Designing a minibinder against a YdeI/OmpD-associated family protein

The target is a YdeI/OmpD-associated family protein from Actinomycetes, possibly a single domain of it.

Target sequence: MAAGEVLEVEVELDTAPRELEVPEPLAEALARDSRAQAFWETLSYSNRQWHVLQVTSAKTDTTRERRIEKSIGMLRDGRAR

The starting design is a 91-residue minibinder with three helices.

Starting sequence: ENKKKFTKEKFEILENIEDLVKDDDVSEDGLKQILKFLNELEKNNGGGMDPPEREEFLRLIKEIKKLANKKLKKYAKEKKKKKKKKKKKKQ

Backbone model:
Amino acid sequence: MAAGEVLEVEVELDTAPRELEVPEPLAEALARDSRAQAFWETLSYSNRQWHVLQVTSAKTDTTRERRIEKSIGMLRDGRAR
Amino acid sequence: ENKKKFTKEKFEILENIEDLVKDDDVSEDGLKQILKFLNELEKNNGGGMDPPEREEFLRLIKEIKKLANKKLKKYAKEKKKKKKKKKKKKQ
């Protein structure tokens, strides 16, 4: 990298540009269900944030897992929530 | 038609957020994340809403934020009390 001008683009890619942190358990569940994943990609930012918040706000693992399963079911059915 | 769907969707999101805040299983960190999200919604002023609905949307956000902050302070107080009480009992 002699000039370093391309680095401005790399710095942007190096950061989290979307600010939407999908919890790993939710991301894994989406990856396992291609139908739910496809519908997830059509969702607005606010609806995606809702599913993330529902998961991250849970105090217990049992509640978190139940909410993830509920989210996947809704997404599979084409429901945003 | 599309505006009605958009507006209804935003109010439903708020209703669902309020339910999360009221749930006893809400974590302290979860409340902080919810407040961040509500601030973003408030900043956007419910874009695409007619003025009366936008005003109601913003009012609901403020109500939910108030509830979340109240619960955060309750968590902080309870953690301090439990920690202090438990330490004295072990002596």

The target's site centers on the helix bearing Trp50 and Leu53. Around it lie a helical stretch from Val6 to Asp14, the Lys59 loop, Thr63, Arg67 and the terminal Arg81. All structures and binding outcomes here come from computation, not measurement. Each variant is built on and compared with the template, the best design so far. Residues belong to the binder unless assigned to the target.

1. Glu9→Asp and Ile13→Leu alter the first helix, where Glu9 hydrogen-bonds to target Asn47 and Ile13 rests against target Ser46 and Arg81. The pair is predicted to stabilize the complex and is carried forward. Asp9 forms a salt bridge and a backbone hydrogen bond with target Arg81, while Leu13 meets target Trp50 and Arg81. Glu40 gains a hydrogen bond to target Gln49, though Ile17 leaves target Trp50. Better charge pairing and leucine's fit against the indole ring may both contribute.

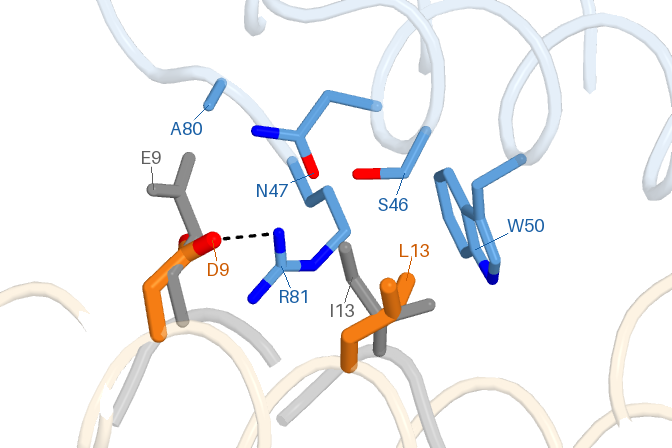
Ile13→Leu and Glu9→Asp near target Asn47, Trp50 and Arg81, with old side chains gray, new ones orange and target residues blue. Dashes in these pictures mark polar contacts in a single prediction; the discussion ignores those that don't recur across predictions.

2. Asp23→Phe, Gly30→Asn and Tyr75→Asp come next. Loop residue Asp23 pairs with target Arg67, Gly30 in the second helix grazes target Leu53 and Ser57, and Tyr75 in the third hydrogen-bonds to target Lys59. Carrying these mutations, the binder is predicted to bind far worse. No reliable pose emerges, so the lost charge and possible crowding at position 30 are only suspects.

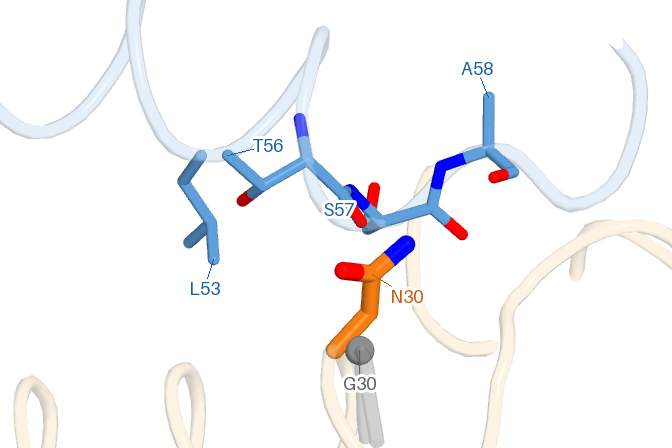
Gly30→Asn, overlaid on the template's pose, near target Leu53 and Ser57.

3. Asp23→Asn and Tyr75→Arg revisit the partners of target Arg67 and Lys59, while Gln33→Glu changes a second-helix residue that touches target Leu53 and hydrogen-bonds to target Thr56. The computed verdict is detrimental. Glu33 keeps only the hydrogen bond, Asn23 scarcely reaches target Arg67, and Arg75 brings positive charge close to target Lys59. Losing an attraction while adding a repulsion probably ill suits this basic patch.

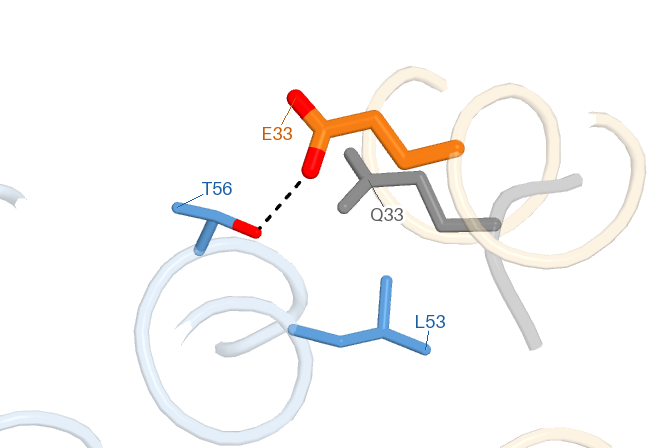
Gln33→Glu beside target Leu53 and Thr56.

4. Glu12→Trp, Val26→Asn and Ile34→Arg replace, respectively, a salt bridge to target Arg81, a faint loop contact with target Ser57 and Lys59, and packing against target Leu53. The mutations greatly destabilize the modelled complex. The binder docks differently, with Trp12 against target Arg35 and residues 76 to 78, Arg34 at target Thr42, and Asn26 making no lasting contact. The original pose plausibly needs the acid at 12, the nonpolar side chain at 34, or both.

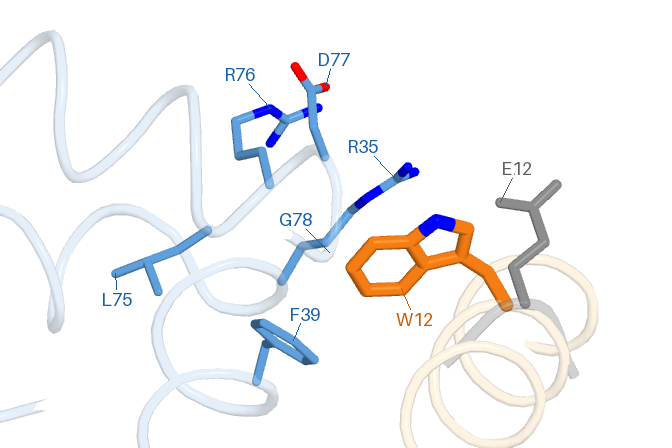
Glu12→Trp near target Arg35, Arg76 and Asp77, with the template overlaid on the variant's pose.

5. Asp25→Asn is combined with Gly30→Ala and Gln33→Thr. Asp25 ties the loop to target Lys59, Thr60 and Thr63 through hydrogen bonds, while Gly30 and Gln33 face the target's central helix. Predicted binding falls far below the template's, and the binder cannot be placed with confidence. Neutralizing Asp25 may weaken the loop's hold, or even a methyl group at 30 may obstruct close approach.

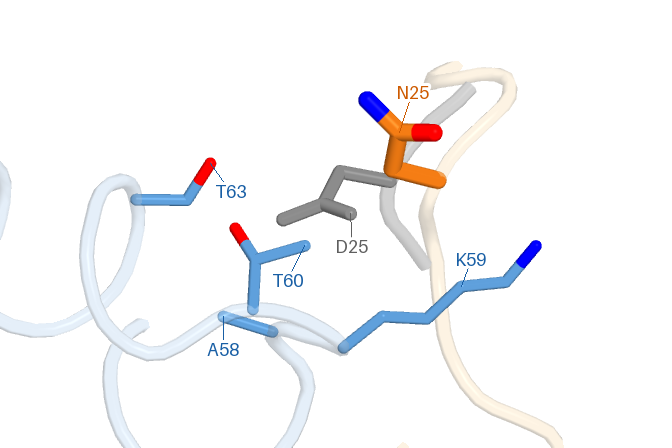
Asp25→Asn, overlaid on the template's pose, near target Lys59, Thr60 and Thr63.

6. Asp23→Glu lengthens the partner of target Arg67, and Phe37→Tyr adds a hydroxyl to a second-helix ring lying against target Ser46, Gln49, Trp50 and Leu53. The pair is predicted to be detrimental. Glu23 keeps the salt bridge. Tyr37 hydrogen-bonds to the backbone of target Ser46 but packs only against target Gln49 and Leu53. The new bond may not repay the lost aromatic contact, although the longer acid could share the blame.

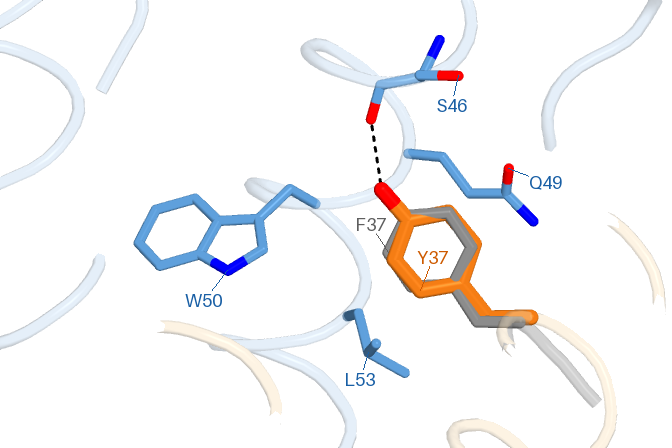
Phe37→Tyr among target Ser46, Gln49, Trp50 and Leu53, with the template overlaid on the variant's pose.

7. Asp25→Glu extends the loop's link to target Lys59, Thr60 and Thr63, while Lys36→Arg and Leu58→Val alter helical residues without steady target contacts. The set stabilizes the predicted complex, and this variant becomes the template. Glu25 holds the backbone of target Lys59 and bonds to target Thr63 but releases target Thr60; Arg36 and Val58 stay clear. Farther away, Phe6 gains packing with target Leu7 and Glu10, and Lys10 pairs with target Asp14. The benefit may thus be indirect, through better seating of the first helix.

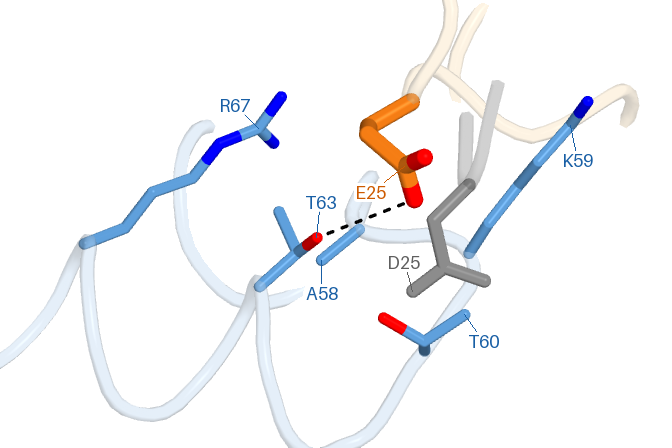
Asp25→Glu near target Lys59, Thr60 and Thr63.

8. Lys10→Asn and Phe37→Thr follow. Lys10 pairs with target Asp14 and hydrogen-bonds to target Ser46, and Phe37 here covers target Gln49 and Leu53. With both mutations, the binder is expected to bind worse than the template. Asn10 has no stable partner and Phe6 loses its packing, though Asn45 gains a hydrogen bond to target Ser46. Thr37 keeps both neighbors, but its small side chain probably covers them less well.

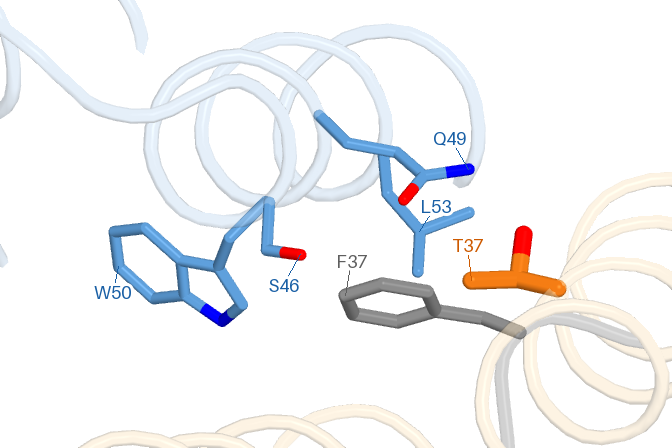
Phe37→Thr beside target Gln49, Trp50 and Leu53.

9. Lys3→Tyr, Ile17→Val and Lys90→Asn are made together. Lys3 brushes target Leu7, Ile17 again lies against target Trp50, and Lys90 is away from the interface. The computed effect is beneficial, and all three enter the template. Val17 stays on target Trp50, while Tyr3 and Asn90 make no steady contact. Lys10 adds a hydrogen bond to target Ser44, but several other contacts lapse, including that of Phe6 with target Leu7. The contacts do not clearly explain the gain.

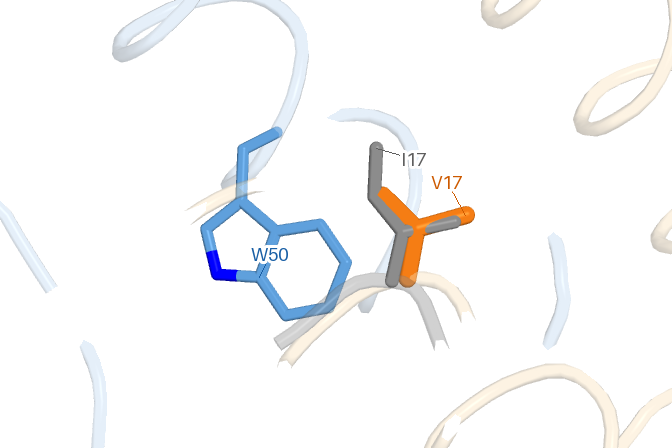
Ile17→Val beside target Trp50.

10. Lys10→Asn returns with Lys82→Val. Lys10 now engages target Asp14, Ser44 and Ser46, whereas Lys82 has no regular partner. The pair leaves the modelled complex about as stable as before, and the template stands. Neither new residue holds the target, but Asn45 again bonds to target Ser46, perhaps compensating. Lys10 therefore seems dispensable, which points toward Phe37→Thr as the costlier mutation in variant 8.

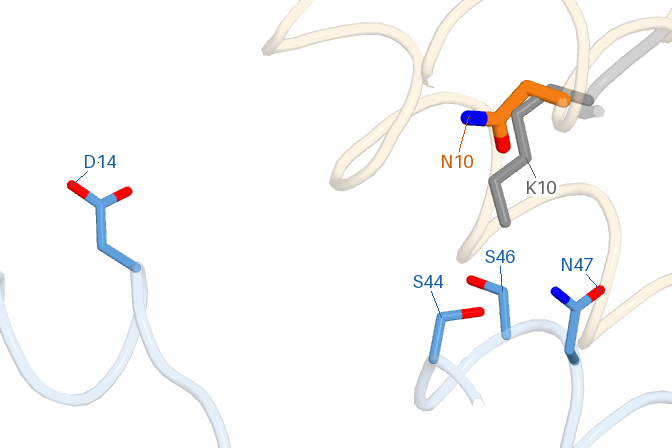
Lys10→Asn near target Asp14, Ser44 and Ser46.

11. Lys10→Asn, removing the same polar contacts, is joined by Gln33→Ile and Ile34→Leu. Both second-helix residues touch target Leu53, and Gln33 also bonds to target Thr56. This binder is predicted to bind far worse. The pose shifts: Asn10 only skims target Ser46, Leu34 stays on target Leu53, and Asp9 loses target Asn47 and Arg81. Ile33 lies against target Thr56 but cannot hydrogen-bond with its side chain, which may let the binder slide.

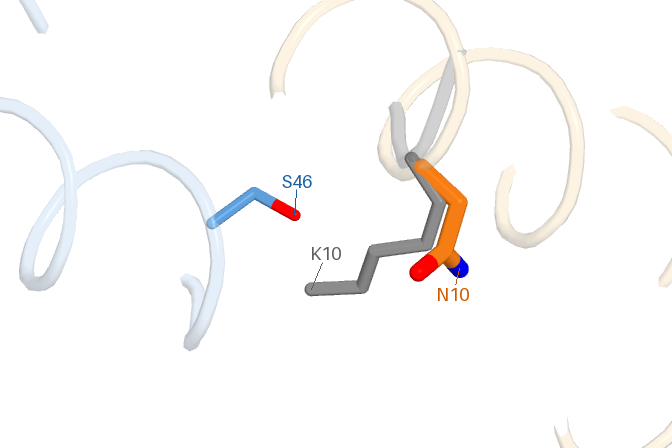
Lys10→Asn near target Ser46, with the template overlaid on the variant's pose.

12. Lys10→Asn and Gln33→Ile, at the partners of target Asp14 and Thr56, now come with Lys4→Glu, at a position without steady contact. The predicted verdict is detrimental. Glu4 and Asn10 are unengaged, Ile33 touches only target Leu53, and both Val17 and Leu20 leave target Trp50. Since Asn10 is tolerated in variant 10, the missing glutamine is the likelier cause.

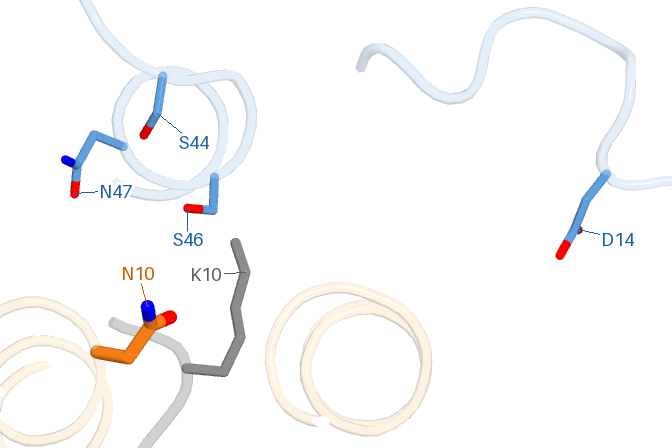
Lys10→Asn near target Asp14, Ser46 and Asn47.

13. Leu20→Ile changes a first-helix residue resting on target Trp50 and Leu53, and Glu40→Arg reverses the charge of the partner of target Gln49. The pair strongly destabilizes the computed complex. Ile20 keeps its neighbors and adds target Gln54, while Arg40 bonds to target Tyr45 instead. Asp9 and Lys10 lose hydrogen bonds to target Asn47, Ser44 and Ser46, suggesting that one or both mutations unseat the first helix.

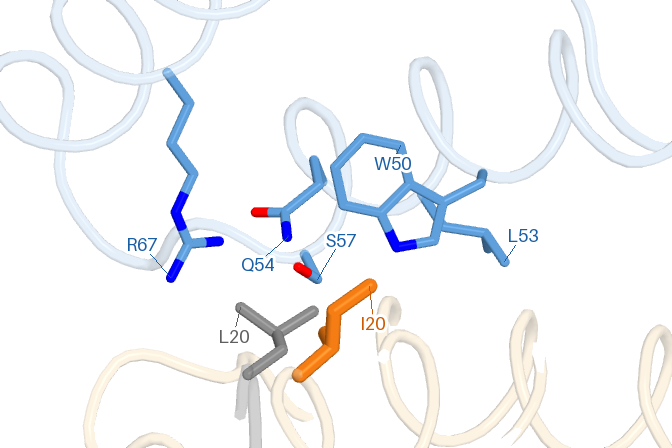
Leu20→Ile beside target Trp50, Leu53 and Gln54.

14. Gln33→Ile is combined with Asn45→Val and Lys77→Ile. Gln33 bonds to target Thr56, Asn45 in the second helix bonds to target Asp14, and Lys77 has no lasting contact. The binder is expected to bind far worse than the template. Ile33 makes only glancing contact, Val45 and Ile77 make none steadily, and Val17 leaves target Trp50. Nonpolar side chains apparently surrender two hydrogen bonds without supplying useful packing.

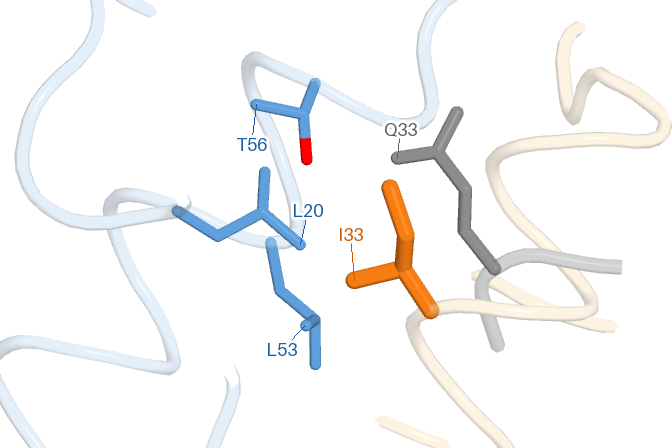
Gln33→Ile near target Leu20, Leu53 and Thr56.

15. Glu25→Leu, Phe37→Met and Asn45→Arg alter the residues holding target Thr63, the patch around target Trp50, and target Asp14, respectively. In the model, the result is severely detrimental. Leu25 keeps only its backbone bond to target Lys59, Met37 loses target Ser46 and Trp50, and Arg45 finds no partner despite the nearby acid. Losses at three separate places probably add up.

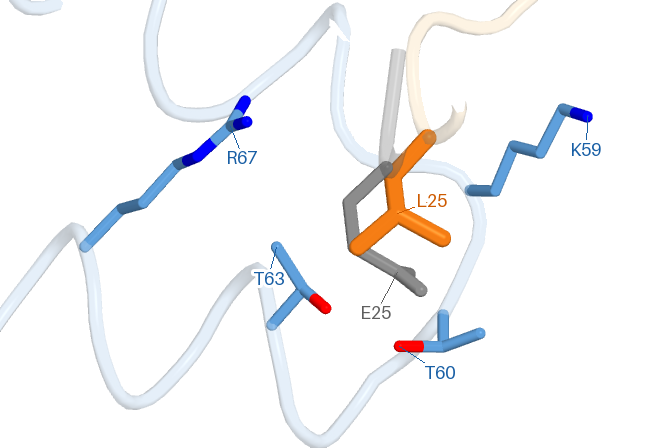
Glu25→Leu near target Lys59 and Thr63.

16. Phe6→Met, Leu20→Met and Ile34→Leu exchange nonpolar residues. Phe6 lies against target Glu10, Leu20 against target Trp50 and Leu53, and Ile34 against target Leu53. The set is predicted to destabilize the complex greatly, with no dependable pose. Side-chain shape may matter here as well as hydrophobicity, but no single mutation can be blamed.

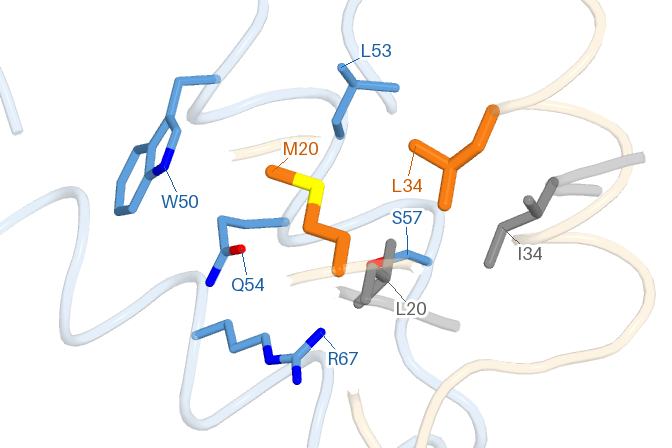
Leu20→Met and Ile34→Leu near target Trp50 and Leu53.

17. Asp24→Thr, Gly30→Leu and Asn44→Gln come next. Asp24 makes a backbone hydrogen bond to target Lys59, Gly30 sits close to target Leu53 and Ser57, and Asn44 grazes target Leu13. Carrying them, the binder has far weaker predicted binding and no credible placement. Asparagine, alanine and leucine at 30 all accompany this result, suggesting little room there, though none is tested alone.

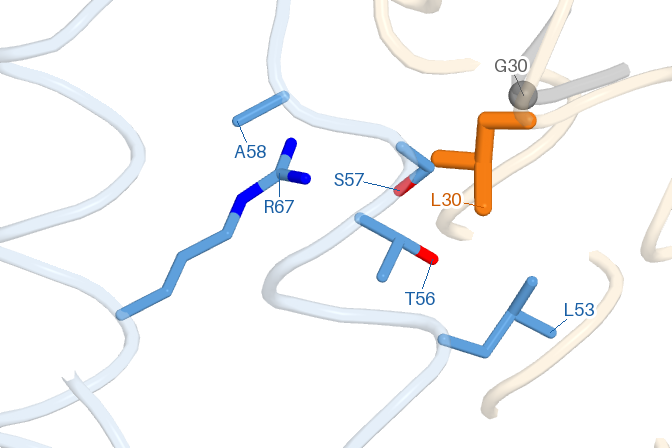
Gly30→Leu, overlaid on the template's pose, near target Leu53 and Ser57.

18. Glu25→Tyr, Val26→Ala and Ile34→Val are combined. Glu25 holds target Lys59 and Thr63, Val26 lightly touches target Ser57, Lys59 and Arg67, and Ile34 meets target Leu53. The computed verdict is strongly detrimental, and the pose is unresolved. A bulky, neutral ring may not substitute for the loop's acid, and the two smaller side chains may loosen packing.

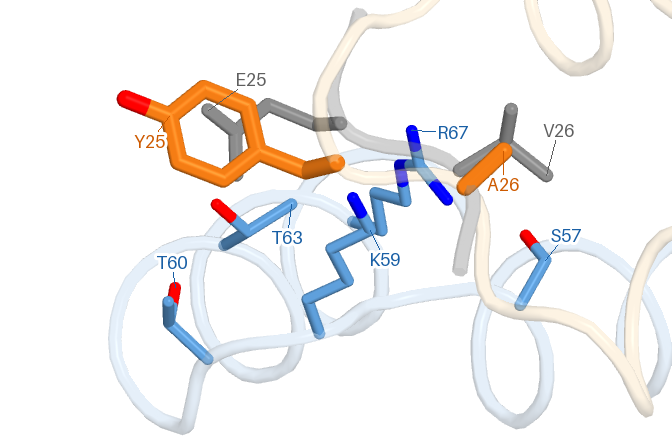
Glu25→Tyr and Val26→Ala near target Ser57, Lys59 and Thr63.

19. Ile34→Leu, Asn45→Thr and Gly48→Leu all lie in the second helix, where the old residues pack against target Leu53, bond to target Asp14 and brush target Val6, respectively. Predicted stability is essentially unchanged, and the template is retained. Leu34 keeps its contact, while Thr45 and Leu48 have no steady partners. New packing from the first helix onto target Ser46, Gln54 and Arg81 may offset the losses. Leucine at 34 thus seems insufficient to explain variants 11 and 16, as does the lost Asn45 bond for variants 14 and 15.

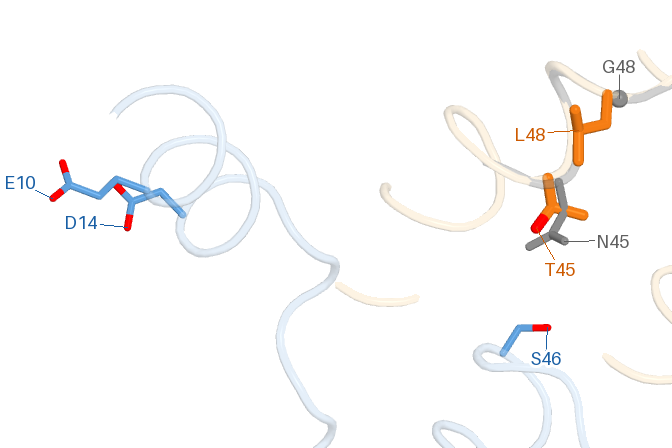
Gly48→Leu and Asn45→Thr near target Glu10, Asp14 and Ser46.

The best design overall is variant 9, which carries Lys3→Tyr, Glu9→Asp, Ile13→Leu, Ile17→Val, Asp25→Glu, Lys36→Arg, Leu58→Val and Lys90→Asn. It is predicted to bind far better than the starting design, with a confidently modelled interface.

Final sequence: ENYKKFTKDKFELLENVEDLVKDDEVSEDGLKQILRFLNELEKNNGGGMDPPEREEFVRLIKEIKKLANKKLKKYAKEKKKKKKKKKKKNQ

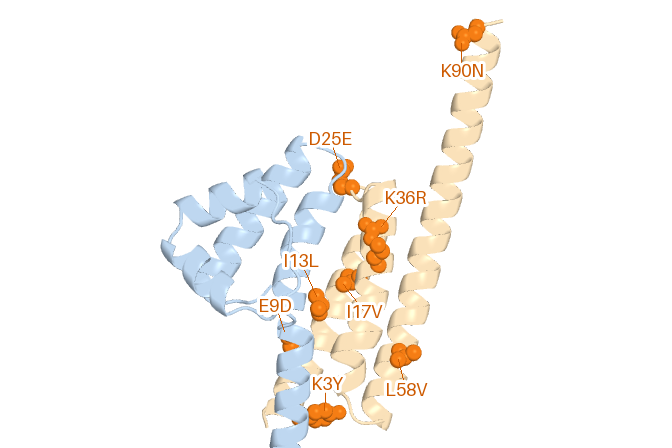
The whole final complex, with the target pale blue, the binder pale orange and side chains that differ from the start as orange spheres.

Because mutations always come in groups, the preferences at single positions are inferences. The predictions favor a nonpolar center over target Trp50 and Leu53, built from Leu13, Val17, Leu20, isoleucine or leucine at 34, and phenylalanine at 37, with glycine at 30 allowing close approach. Around it they favor acids: Asp9 and Glu12 for target Arg81, Asp23 for target Arg67, and an acid at 25 for target Thr63, in a loop whose backbone bonds to target Ser57 and Lys59. Gln33, Glu40 and Tyr75 supply hydrogen bonds to target Thr56, Gln49 and Lys59, whereas the contacts of Lys10 and Asn45 with target Asp14 each appear expendable. The predictions argue against any larger residue at 30, neutralizing the acids, positive charge beside target Lys59, replacing Gln33 with a nonpolar residue, and giving up the plain aromatic ring at 37.